Editing an antibody Fv against a clostridial sporulation protein

The target was a sporulation protein from Clostridia, or possibly one domain of it: MSVSERFMTAMELPGDLSCKAPIITITGPSQVQIENYKSILSYTSEKLIVVTCQGRVILQGKNLEIFHYTTWEMEIKGQILSVMLERV

The starting antibody Fv, with each chain numbered sequentially, was: VH: QVQLVQSGAEVKKPGSSVKVSCKASGGTSIVYSDSWVRQAPGQGLEYLGEVYPFSGYTNYNKKFKGRVTITADKSTSTAYMELSSLRSEDTAVYYCARNILYFGEPPSTMEYWGQGTMVTVSS VL: DVVMTQSPLSLPVTLGQPASISCRSSQSVLYNGGDALLNWFQQRPGQSPRRLIYKASNRDSGVPDRFSGSGSGTDFTLKISRVEAEDVGVYYCMQELHLPFTFGQGTKLEIK

The two are predicted to dock like this:
């Protein structure tokens, strides 16, 4: 069984649907949208830590602001300096 | 626990405006939004819009065509809803509801509700 | 706007018996990534609404286990396994994927 076939089979299993990968969209130096997040752990004007089922997303920058959010996505504005994916 | 306390009942004439306040107390929140929902006598619930006090971002139900203005004063944890050009069909109880994002917890939608403010529009 | 249609609109139930309330949306409320953005609210006589269920099936803190939500896409159900006297009131579904957020017409639950 190939690696790609194993990935396709695992992606179709019911248990895999409980963990949705985060989708991170960076628009220029000023905006980040994060979909499929669970919660936040830290929020300052310089740093935002967002929890996902696959690990943490760490934003660093200046004047960071959660501009709005829903139960499934969050929009952050500010000067974005880095976006780091920290796996658990 | 967050408590939302709204301003008192109002009686208004058609064509005038009303401004309802919603003040939060208890709990400490760093990220939240305040939504407004109304209920005409004997009727269901209708969403008006929301505000994010820190960013100033708002969403409005287009049914009201700019008659609704939602604002906030984050320093007093108070949201306001103003409805202009009042009509008799605007007679309703107006509710505020708070949506909070806590550290380490999933986000909520309309988790806390105010007691409601009756607005009566009569000619 | 997304139309939310509840049935039944009036639901008389004998104490201790199960109750089931249906909610159907005119558009899917399932976003990319799989969650259905459908909430259930309870409004007891003379009170403000209270959220019971979020994301179709998740109970809020303090909501009794007898309440459960299920469904997918456009068809949703709120079940009460054993109705108690305190459950009297009007139940609303609400979708939160499409602006403006919209509620169902409500289902009035009464003890017969």
């Amino acid at each position: 069984m190939s690696v790609s076939e194993r990935f396709m089979t695992a992606m179709e299993l019911p248990g895999d649907l409980s963990c949705k990968a985060p989708i991170i969209t960076i628009t220029g130096p000023s905006q980040v949208q994060i979909e499929n997040y669970k919660s936040i752990l830290s929020y300052t004007s310089e740093k935002l830590i967002v929890v996902t089922c696959q690990g943490r997303v760490i934003l660093q920058g200046k004047n960071l602001e959660i501009f709005h959010y829903t139960t499934w996505e969050m929009e952050i504005k500010g000067q974005i300096l880095s976006v780091m994916l920290e796996r658990v | 626990q967050v408590q939302l306390v709204q301003s008192g009942a109002e009686v208004k004439k058609p064509g005038s405006s009303v401004k309802v306040s919603c003040k939060a107390s208890g709990g400490t929140s760093i990220v939240y939004s305040d939504s407004w929902v109304r209920q005409a006598p004997g009727q269901g619930l209708e969403y008006l819009g929301e505000v994010y006090p820190f960013s100033g971002y708002t969403n409005y139900n287009k049914k009201f065509k700019g008659r609704v203005t939602i604002t906030a004063d984050k320093s007093t944890s108070t949201a306001y809803m103003e409805l202009s050009s009042l009509r008799s069909e605007d007679t309703a109880v107006y509710y505020c509801a708070r949506n909070i994002l806590y550290f380490g917890e999933p986000p909520s939608t309309m988790e806390y509700w105010g007691q409601g403010t009756m607005v009566t529009v009569s000619s | 706007d997304v139309v939310m249609t509840q049935s039944p609109l009036s639901l008389p139930v004998t104490l201790g018996q199960p109750a089931s309330i249906s909610c159907r949306s005119s558009q899917s409320v399932l976003y990319n990534g799989g969650d259905a953005l459908l909430n259930w609210f309870q409004q007891r006589p003379g009170q403000s609404p209270r959220r019971l269920i979020y994301k179709a099936s998740n109970r809020d803190s303090g909501v009794p286990d007898r309440f459960s939500g299920s469904g997918s896409g456009t068809d949703f159900t709120l079940k009460i396994s054993r109705v108690e006297a305190e459950d009297v009131g009007v139940y609303y579904c609400m979708q939160e994927l499409h602006l403006p957020f919209t509620f169902g017409q409500g289902t009035k639950l009464e003890i017969k």

All structures and effects on binding described here came from computed models of the complex, and none was measured.

The first step combined heavy-chain N99Y with light-chain G33D, and the modelled interaction got much weaker. Heavy-chain Asn99, in CDR-H3, had hydrogen-bonded through its backbone to target Tyr69, while light-chain Gly33, in CDR-L1, had only grazed target Lys20 and Asn36. The variant could not be placed reliably on the target, and either the added ring or the added charge could have been responsible. The starting design remained the reference, the best design so far, on which each new edit was made and judged.

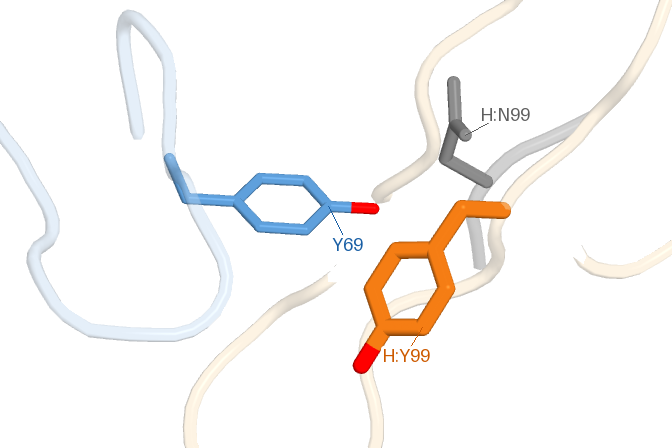
Heavy-chain N99Y is overlaid on the earlier pose near target Tyr69, with the old side chain gray, the new one orange and the target blue. Here and below, any dashes link polar atoms that lie close in one sampled model; the text goes by what most predictions agree on, which may be fewer bonds.

Light-chain Y31H came next and was predicted to be advantageous. The tyrosine in this CDR-L1 position had rested against target Trp72. Histidine kept that contact and added a hydrogen bond to target Asn36, which suggested that a smaller, polar ring suited both the tryptophan and its polar neighbours. This variant became the reference.

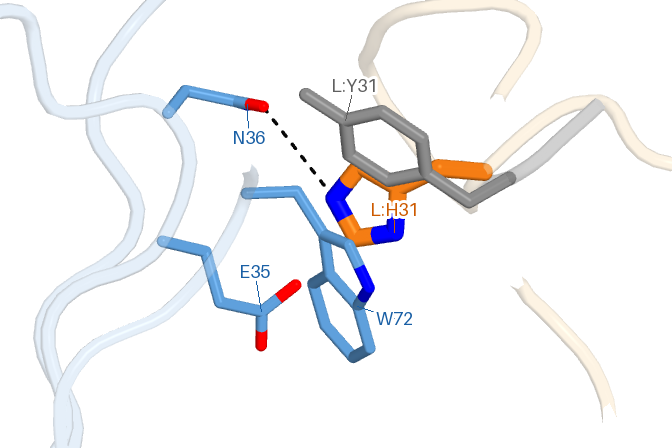
Light-chain Y31H is shown with target Glu35, Asn36 and Trp72.

The third step paired heavy-chain V31E with light-chain K55S, giving a variant expected to be a much weaker binder. Heavy-chain Val31, in CDR-H1, had nestled against target Tyr43, Ile66 and Tyr69. Light-chain Lys55, in CDR-L2, had touched target Thr71 and hydrogen-bonded to its backbone. No dependable binding mode emerged, perhaps because a charge had entered a hydrophobic patch or because serine lacked the reach of lysine. Both edits were dropped.

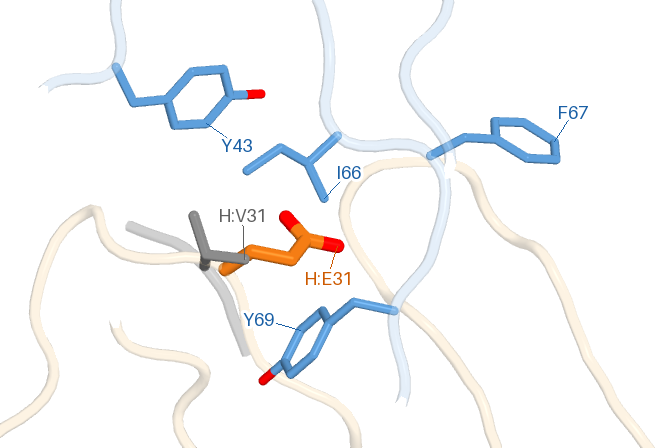
Heavy-chain V31E is overlaid on the earlier pose among target Tyr43, Ile66, Phe67 and Tyr69.

With light-chain G33N, the modelled interaction got weaker. Where glycine had hardly reached the target, asparagine lay against target Lys20 and Asn36 and hydrogen-bonded to the latter. Heavy-chain Ser55 also gained a backbone hydrogen bond to target Glu65. These added contacts did not explain the decline, although the loop may have needed the small size or backbone freedom of glycine. The reference stayed as it was.

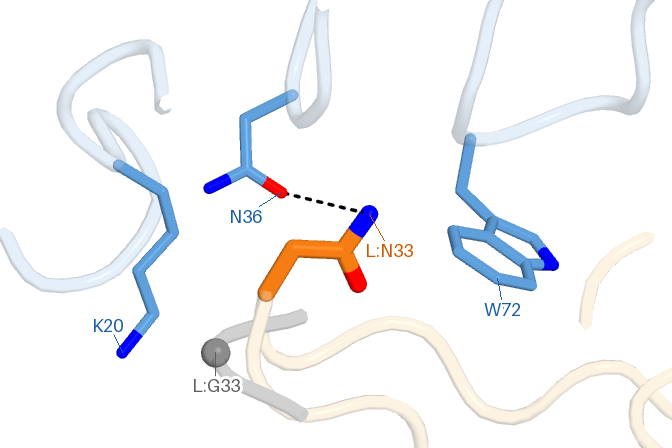
Light-chain G33N appears with target Lys20, Asn36 and Trp72, with the old binder overlaid on the new pose.

Heavy-chain Y52F, in CDR-H2, was predicted to be helpful. Tyrosine had leaned on target His68 and Tyr69 and hydrogen-bonded to the backbone of the latter. Phenylalanine preserved the packing and gave up the bond, so the contacts alone did not account for the gain. One possibility was that the hydroxyl cost more to remove from water than its bond repaid. The edit joined light-chain Y31H in the reference.

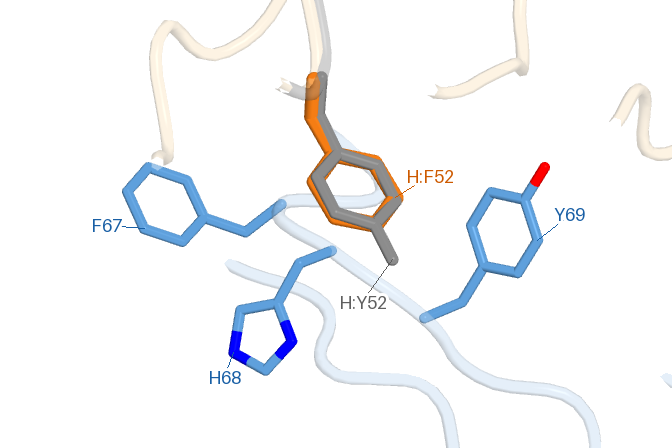
Heavy-chain Y52F appears with target Phe67, His68 and Tyr69, with the old binder overlaid on the new pose.

The sixth step tried light-chain G33D alone, and it was predicted to be very damaging. Glycine had sat at the edge of the contact with target Lys20 and Asn36, and with aspartate there the position of the Fv became uncertain. The nearby lysine evidently did not make an acid welcome. As with asparagine, the result suggested a preference for glycine, which was retained.

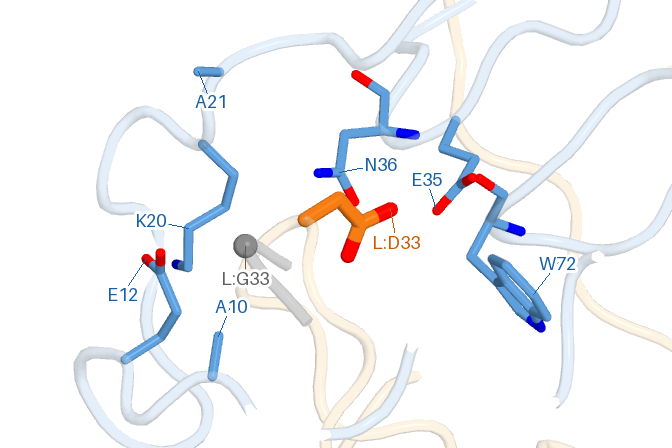
Light-chain G33D is overlaid on the earlier pose near target Glu12, Lys20, Glu35 and Asn36.

Light-chain N32D and G33D together made the modelled interaction far weaker. Light-chain Asn32 had only brushed target Ile23 and Asn36, and the double variant gave no trustworthy complex to inspect. Because G33D had been so damaging alone, this step said little about N32D. Neither was kept.

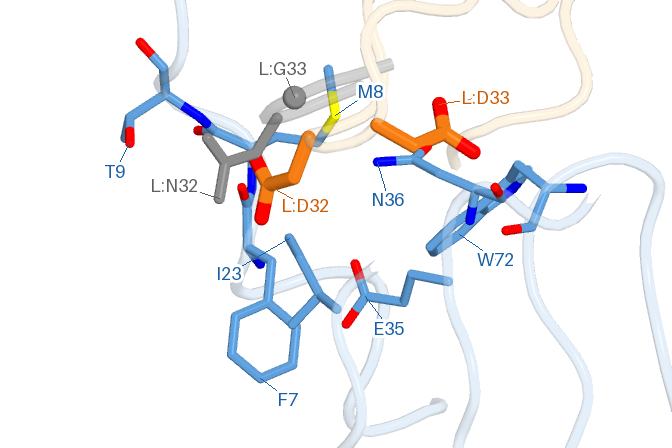
Light-chain N32D and G33D are overlaid on the earlier pose near target Ile23, Glu35, Asn36 and Trp72.

Heavy-chain L101G was predicted to be very harmful. This CDR-H3 leucine had pressed against target Ile40 and Tyr69, and without it the model found no convincing placement. Glycine removes the whole hydrophobic side chain and makes a backbone more flexible, so both packing and loop shape may have suffered. Leucine stayed.

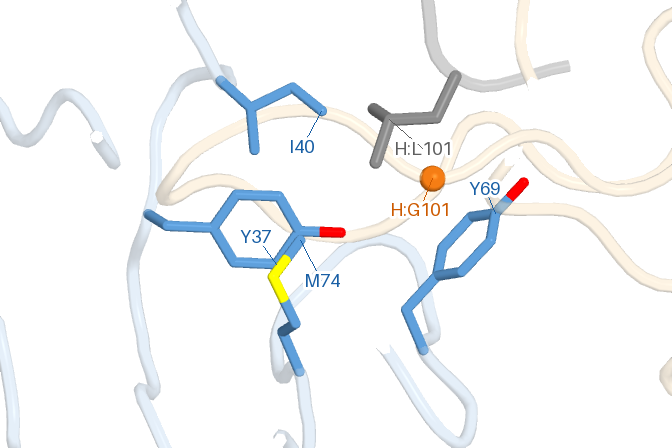
Heavy-chain L101G is overlaid on the earlier pose among target Tyr37, Ile40, Tyr69 and Met74.

The ninth step isolated light-chain N32D, and the variant was expected to be a far weaker binder. Its placement was unreliable, which the faint contacts of the asparagine with target Ile23 and Asn36 did not explain. Aspartate is nearly the same size, so charge was a likelier cause than bulk, perhaps through repulsion from target Glu35. The edit was discarded.

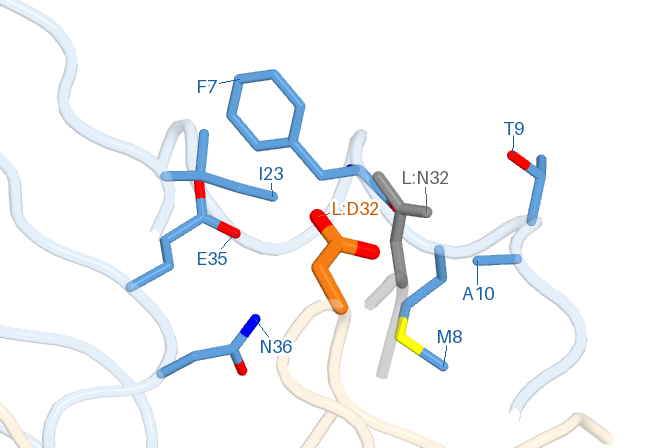
Light-chain N32D is overlaid on the earlier pose near target Phe7, Ile23, Glu35 and Asn36.

After heavy-chain G104I, the modelled interaction got much weaker. This CDR-H3 glycine had formed a main-chain to main-chain hydrogen bond with Ile40, in a strand of the target. Such a bond needs a close approach, which a branched side chain plausibly obstructed, although the variant's pose was too uncertain to confirm this. The reference kept its glycine.

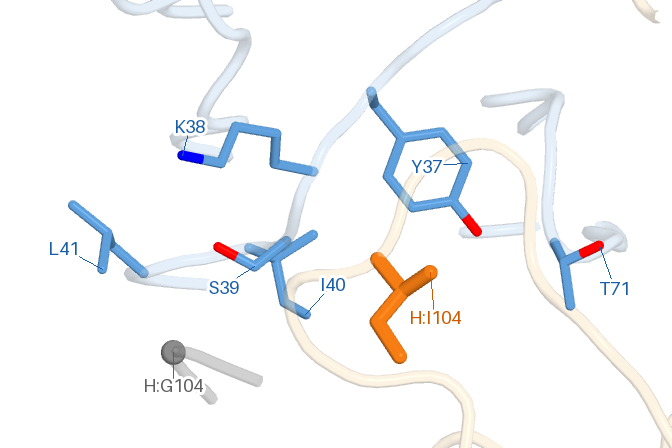
Heavy-chain G104I is overlaid on the earlier pose beside target Lys38, Ser39, Ile40 and Leu41.

Heavy-chain I100T was predicted to be tolerated, with essentially no change. Both residues made only glancing contact with target Tyr69, and the neighbouring heavy-chain Asn99 exchanged a side-chain hydrogen bond to that tyrosine for a backbone one. This CDR-H3 side chain seemed to contribute little to the interface. With no clear gain, the edit was not carried forward.

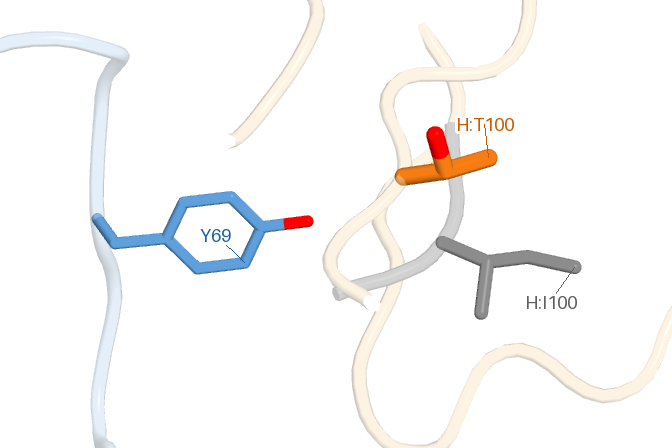
Heavy-chain I100T is shown with target Tyr69.

Light-chain H31Y restored the original tyrosine and was predicted to be very damaging. In the current reference, the histidine lay against target Trp72 and hydrogen-bonded to target Glu35. The tyrosine variant had no well-defined pose, even though it differed from the starting design only by heavy-chain Y52F. The direction agreed with the second step, but the contacts did not explain the size of the loss, which may have depended on that background. Histidine stayed.

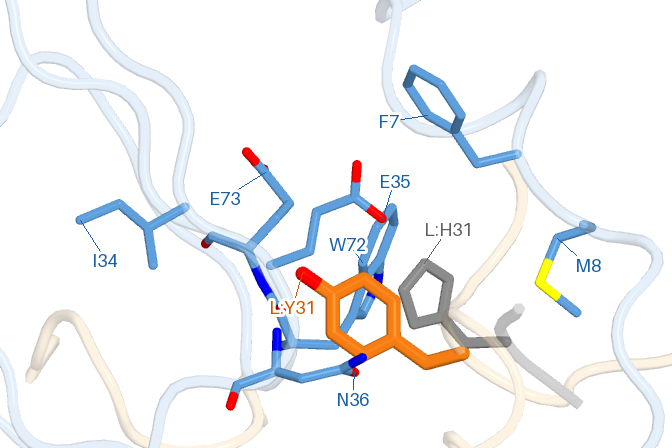
Light-chain H31Y is overlaid on the earlier pose near target Glu35, Asn36, Trp72 and Glu73.

Heavy-chain F54N and S55V, both in CDR-H2, gave a variant expected to be a much weaker binder. Heavy-chain Phe54 had scarcely met target Glu65, whereas heavy-chain Ser55 had touched target Phe67 and hydrogen-bonded to its backbone. The new complex could not be modelled with confidence. Loss of the serine hydroxyl was a reasonable suspect, but the two edits were not separated, and both were dropped.

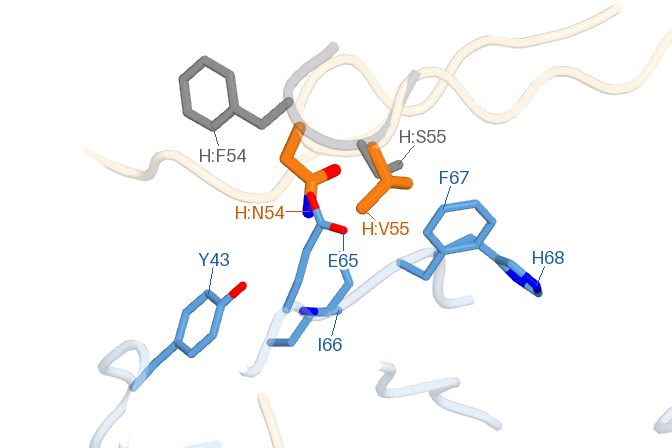
Heavy-chain F54N and S55V are overlaid on the earlier pose along target Glu65, Ile66, Phe67 and His68.

Light-chain N58L was predicted to be harmless but no real help. Neither asparagine nor leucine at this CDR-L2 position touched the target consistently, which probably explained why exchanging a polar group for a hydrophobic one mattered so little. The reference was unchanged.

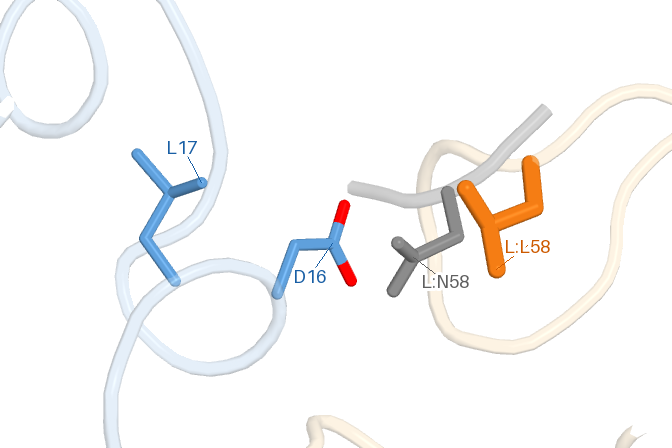
Light-chain N58L is shown with target Asp16 and Leu17.

Heavy-chain V31W made the modelled interaction far weaker. Valine had fitted against target Tyr43, Ile66 and Tyr69, while tryptophan left the docking uncertain. The patch was hydrophobic, but it apparently lacked room for a large double ring. Valine was retained.

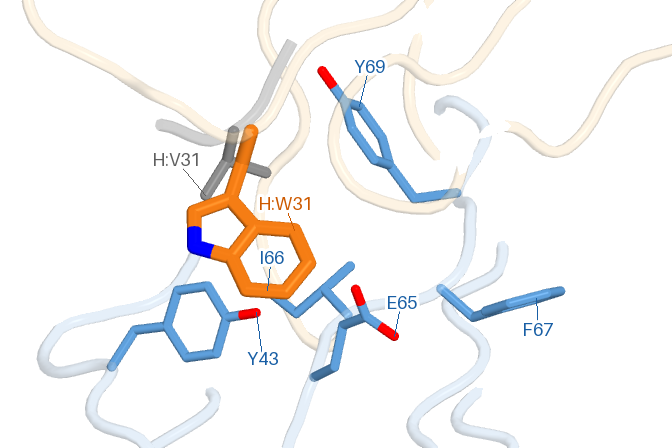
Heavy-chain V31W is overlaid on the earlier pose among target Tyr43, Ile66, Phe67 and Tyr69.

The sixteenth step combined heavy-chain F103Y with light-chain F101Y and was predicted to be advantageous. In CDR-H3, heavy-chain Tyr103 covered target Ile40, Leu41, Ser42 and Tyr43, just as phenylalanine had. In CDR-L3, light-chain Tyr101 just reached target Thr70, where its predecessor had made no consistent contact. The backbones of heavy-chain Asn99 and Leu101 gained hydrogen bonds to target Tyr69, and the side-chain bond from that asparagine was lost. The added hydroxyls may have adjusted how the loops sat, but neither edit could be credited alone. Both entered the reference.

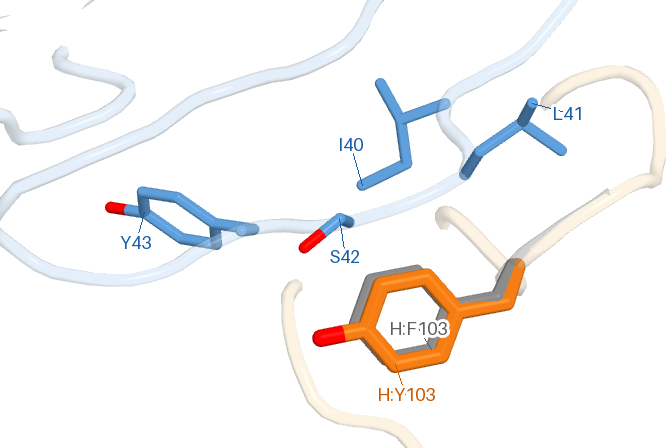
Heavy-chain F103Y is shown with target Ile40, Leu41, Ser42 and Tyr43.

Heavy-chain I100V left the modelled interaction about the same. Valine, like isoleucine, only skimmed target Tyr69. Hydrogen bonds appeared between the heavy-chain Val31 backbone and target Tyr69, between heavy-chain Tyr103 and the target Tyr43 backbone, and between light-chain His31 and target Glu35. Meanwhile, the heavy-chain Leu101 backbone lost its bond to target Tyr69. This rearrangement brought no clear predicted benefit, and the edit was not kept.

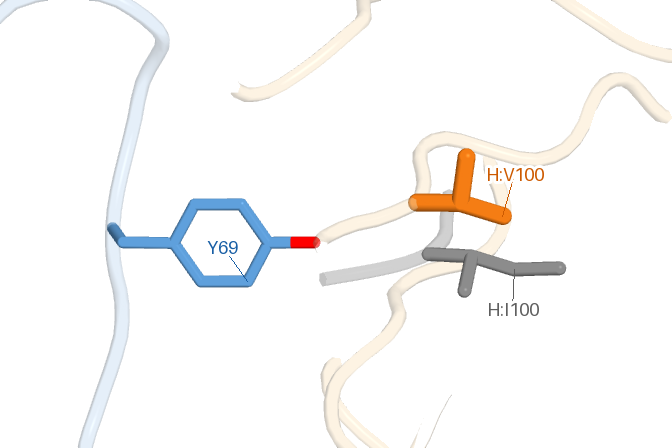
Heavy-chain I100V is shown with target Tyr69.

Heavy-chain Y32T together with light-chain G33D was predicted to be harmful. The CDR-H1 threonine, like the tyrosine before it, hardly touched target Tyr69. This time light-chain Asp33 formed a salt bridge with target Lys38, but two hydrogen bonds disappeared, one between the heavy-chain Asn99 backbone and target Tyr69, the other between light-chain Glu96 and target Thr71. The new charge pair may have come at the expense of the central contacts, though the share of each edit was unclear. Neither was adopted.

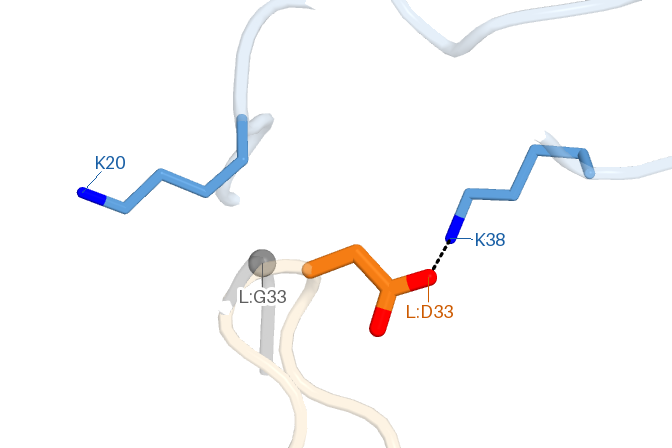
Light-chain G33D appears with target Lys20 and Lys38, with the old binder overlaid on the new pose.

The best design overall was therefore the reference from the sixteenth step, carrying heavy-chain Y52F and F103Y and light-chain Y31H and F101Y. Its interface was modelled with confidence, and it was expected to be a much stronger binder than the starting Fv.

Its sequence was: VH: QVQLVQSGAEVKKPGSSVKVSCKASGGTSIVYSDSWVRQAPGQGLEYLGEVFPFSGYTNYNKKFKGRVTITADKSTSTAYMELSSLRSEDTAVYYCARNILYYGEPPSTMEYWGQGTMVTVSS VL: DVVMTQSPLSLPVTLGQPASISCRSSQSVLHNGGDALLNWFQQRPGQSPRRLIYKASNRDSGVPDRFSGSGSGTDFTLKISRVEAEDVGVYYCMQELHLPYTFGQGTKLEIK

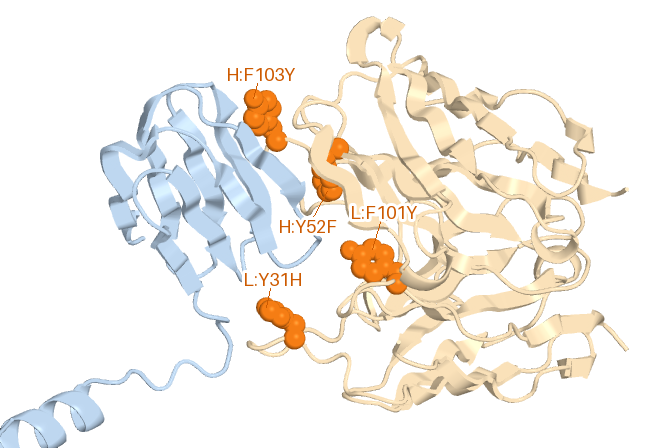
The whole final complex is shown with the target pale blue, the binder pale orange and the side chains that differ from the start as orange spheres.

Taken together, the predictions favored a binder that met the target's strands around Ile40 to Tyr43 and Phe67 to Tyr69 with closely fitted hydrophobic groups and hydrogen bonds to the backbone. On the heavy chain, this meant compact, nonpolar Val31, aliphatic Leu101, and aromatic rings at positions 52 and 103, with phenylalanine preferred over tyrosine at 52. Heavy-chain Gly104 appeared to need its small size, and heavy-chain Ser55 offered a small hydrogen-bonding side chain. Heavy-chain Tyr57 and Pro107 also supplied packing, although they were never varied.

Around target Trp72, the predictions favored histidine at light-chain position 31, within reach of target Glu35 or Asn36, followed by neutral Asn32 and Gly33 in the same light-chain loop. The unedited light-chain Leu37 and Leu97 also lay against that tryptophan, and light-chain Glu96 bonded to target Thr71. Heavy-chain position 100 and light-chain position 58 accepted the substitutions tried. The changes to avoid were acids at light-chain positions 32 and 33, bulk at heavy-chain positions 31 and 104, and removal of the heavy-chain Leu101 side chain. Replacing light-chain Gly33 was disfavored even when it created new contacts.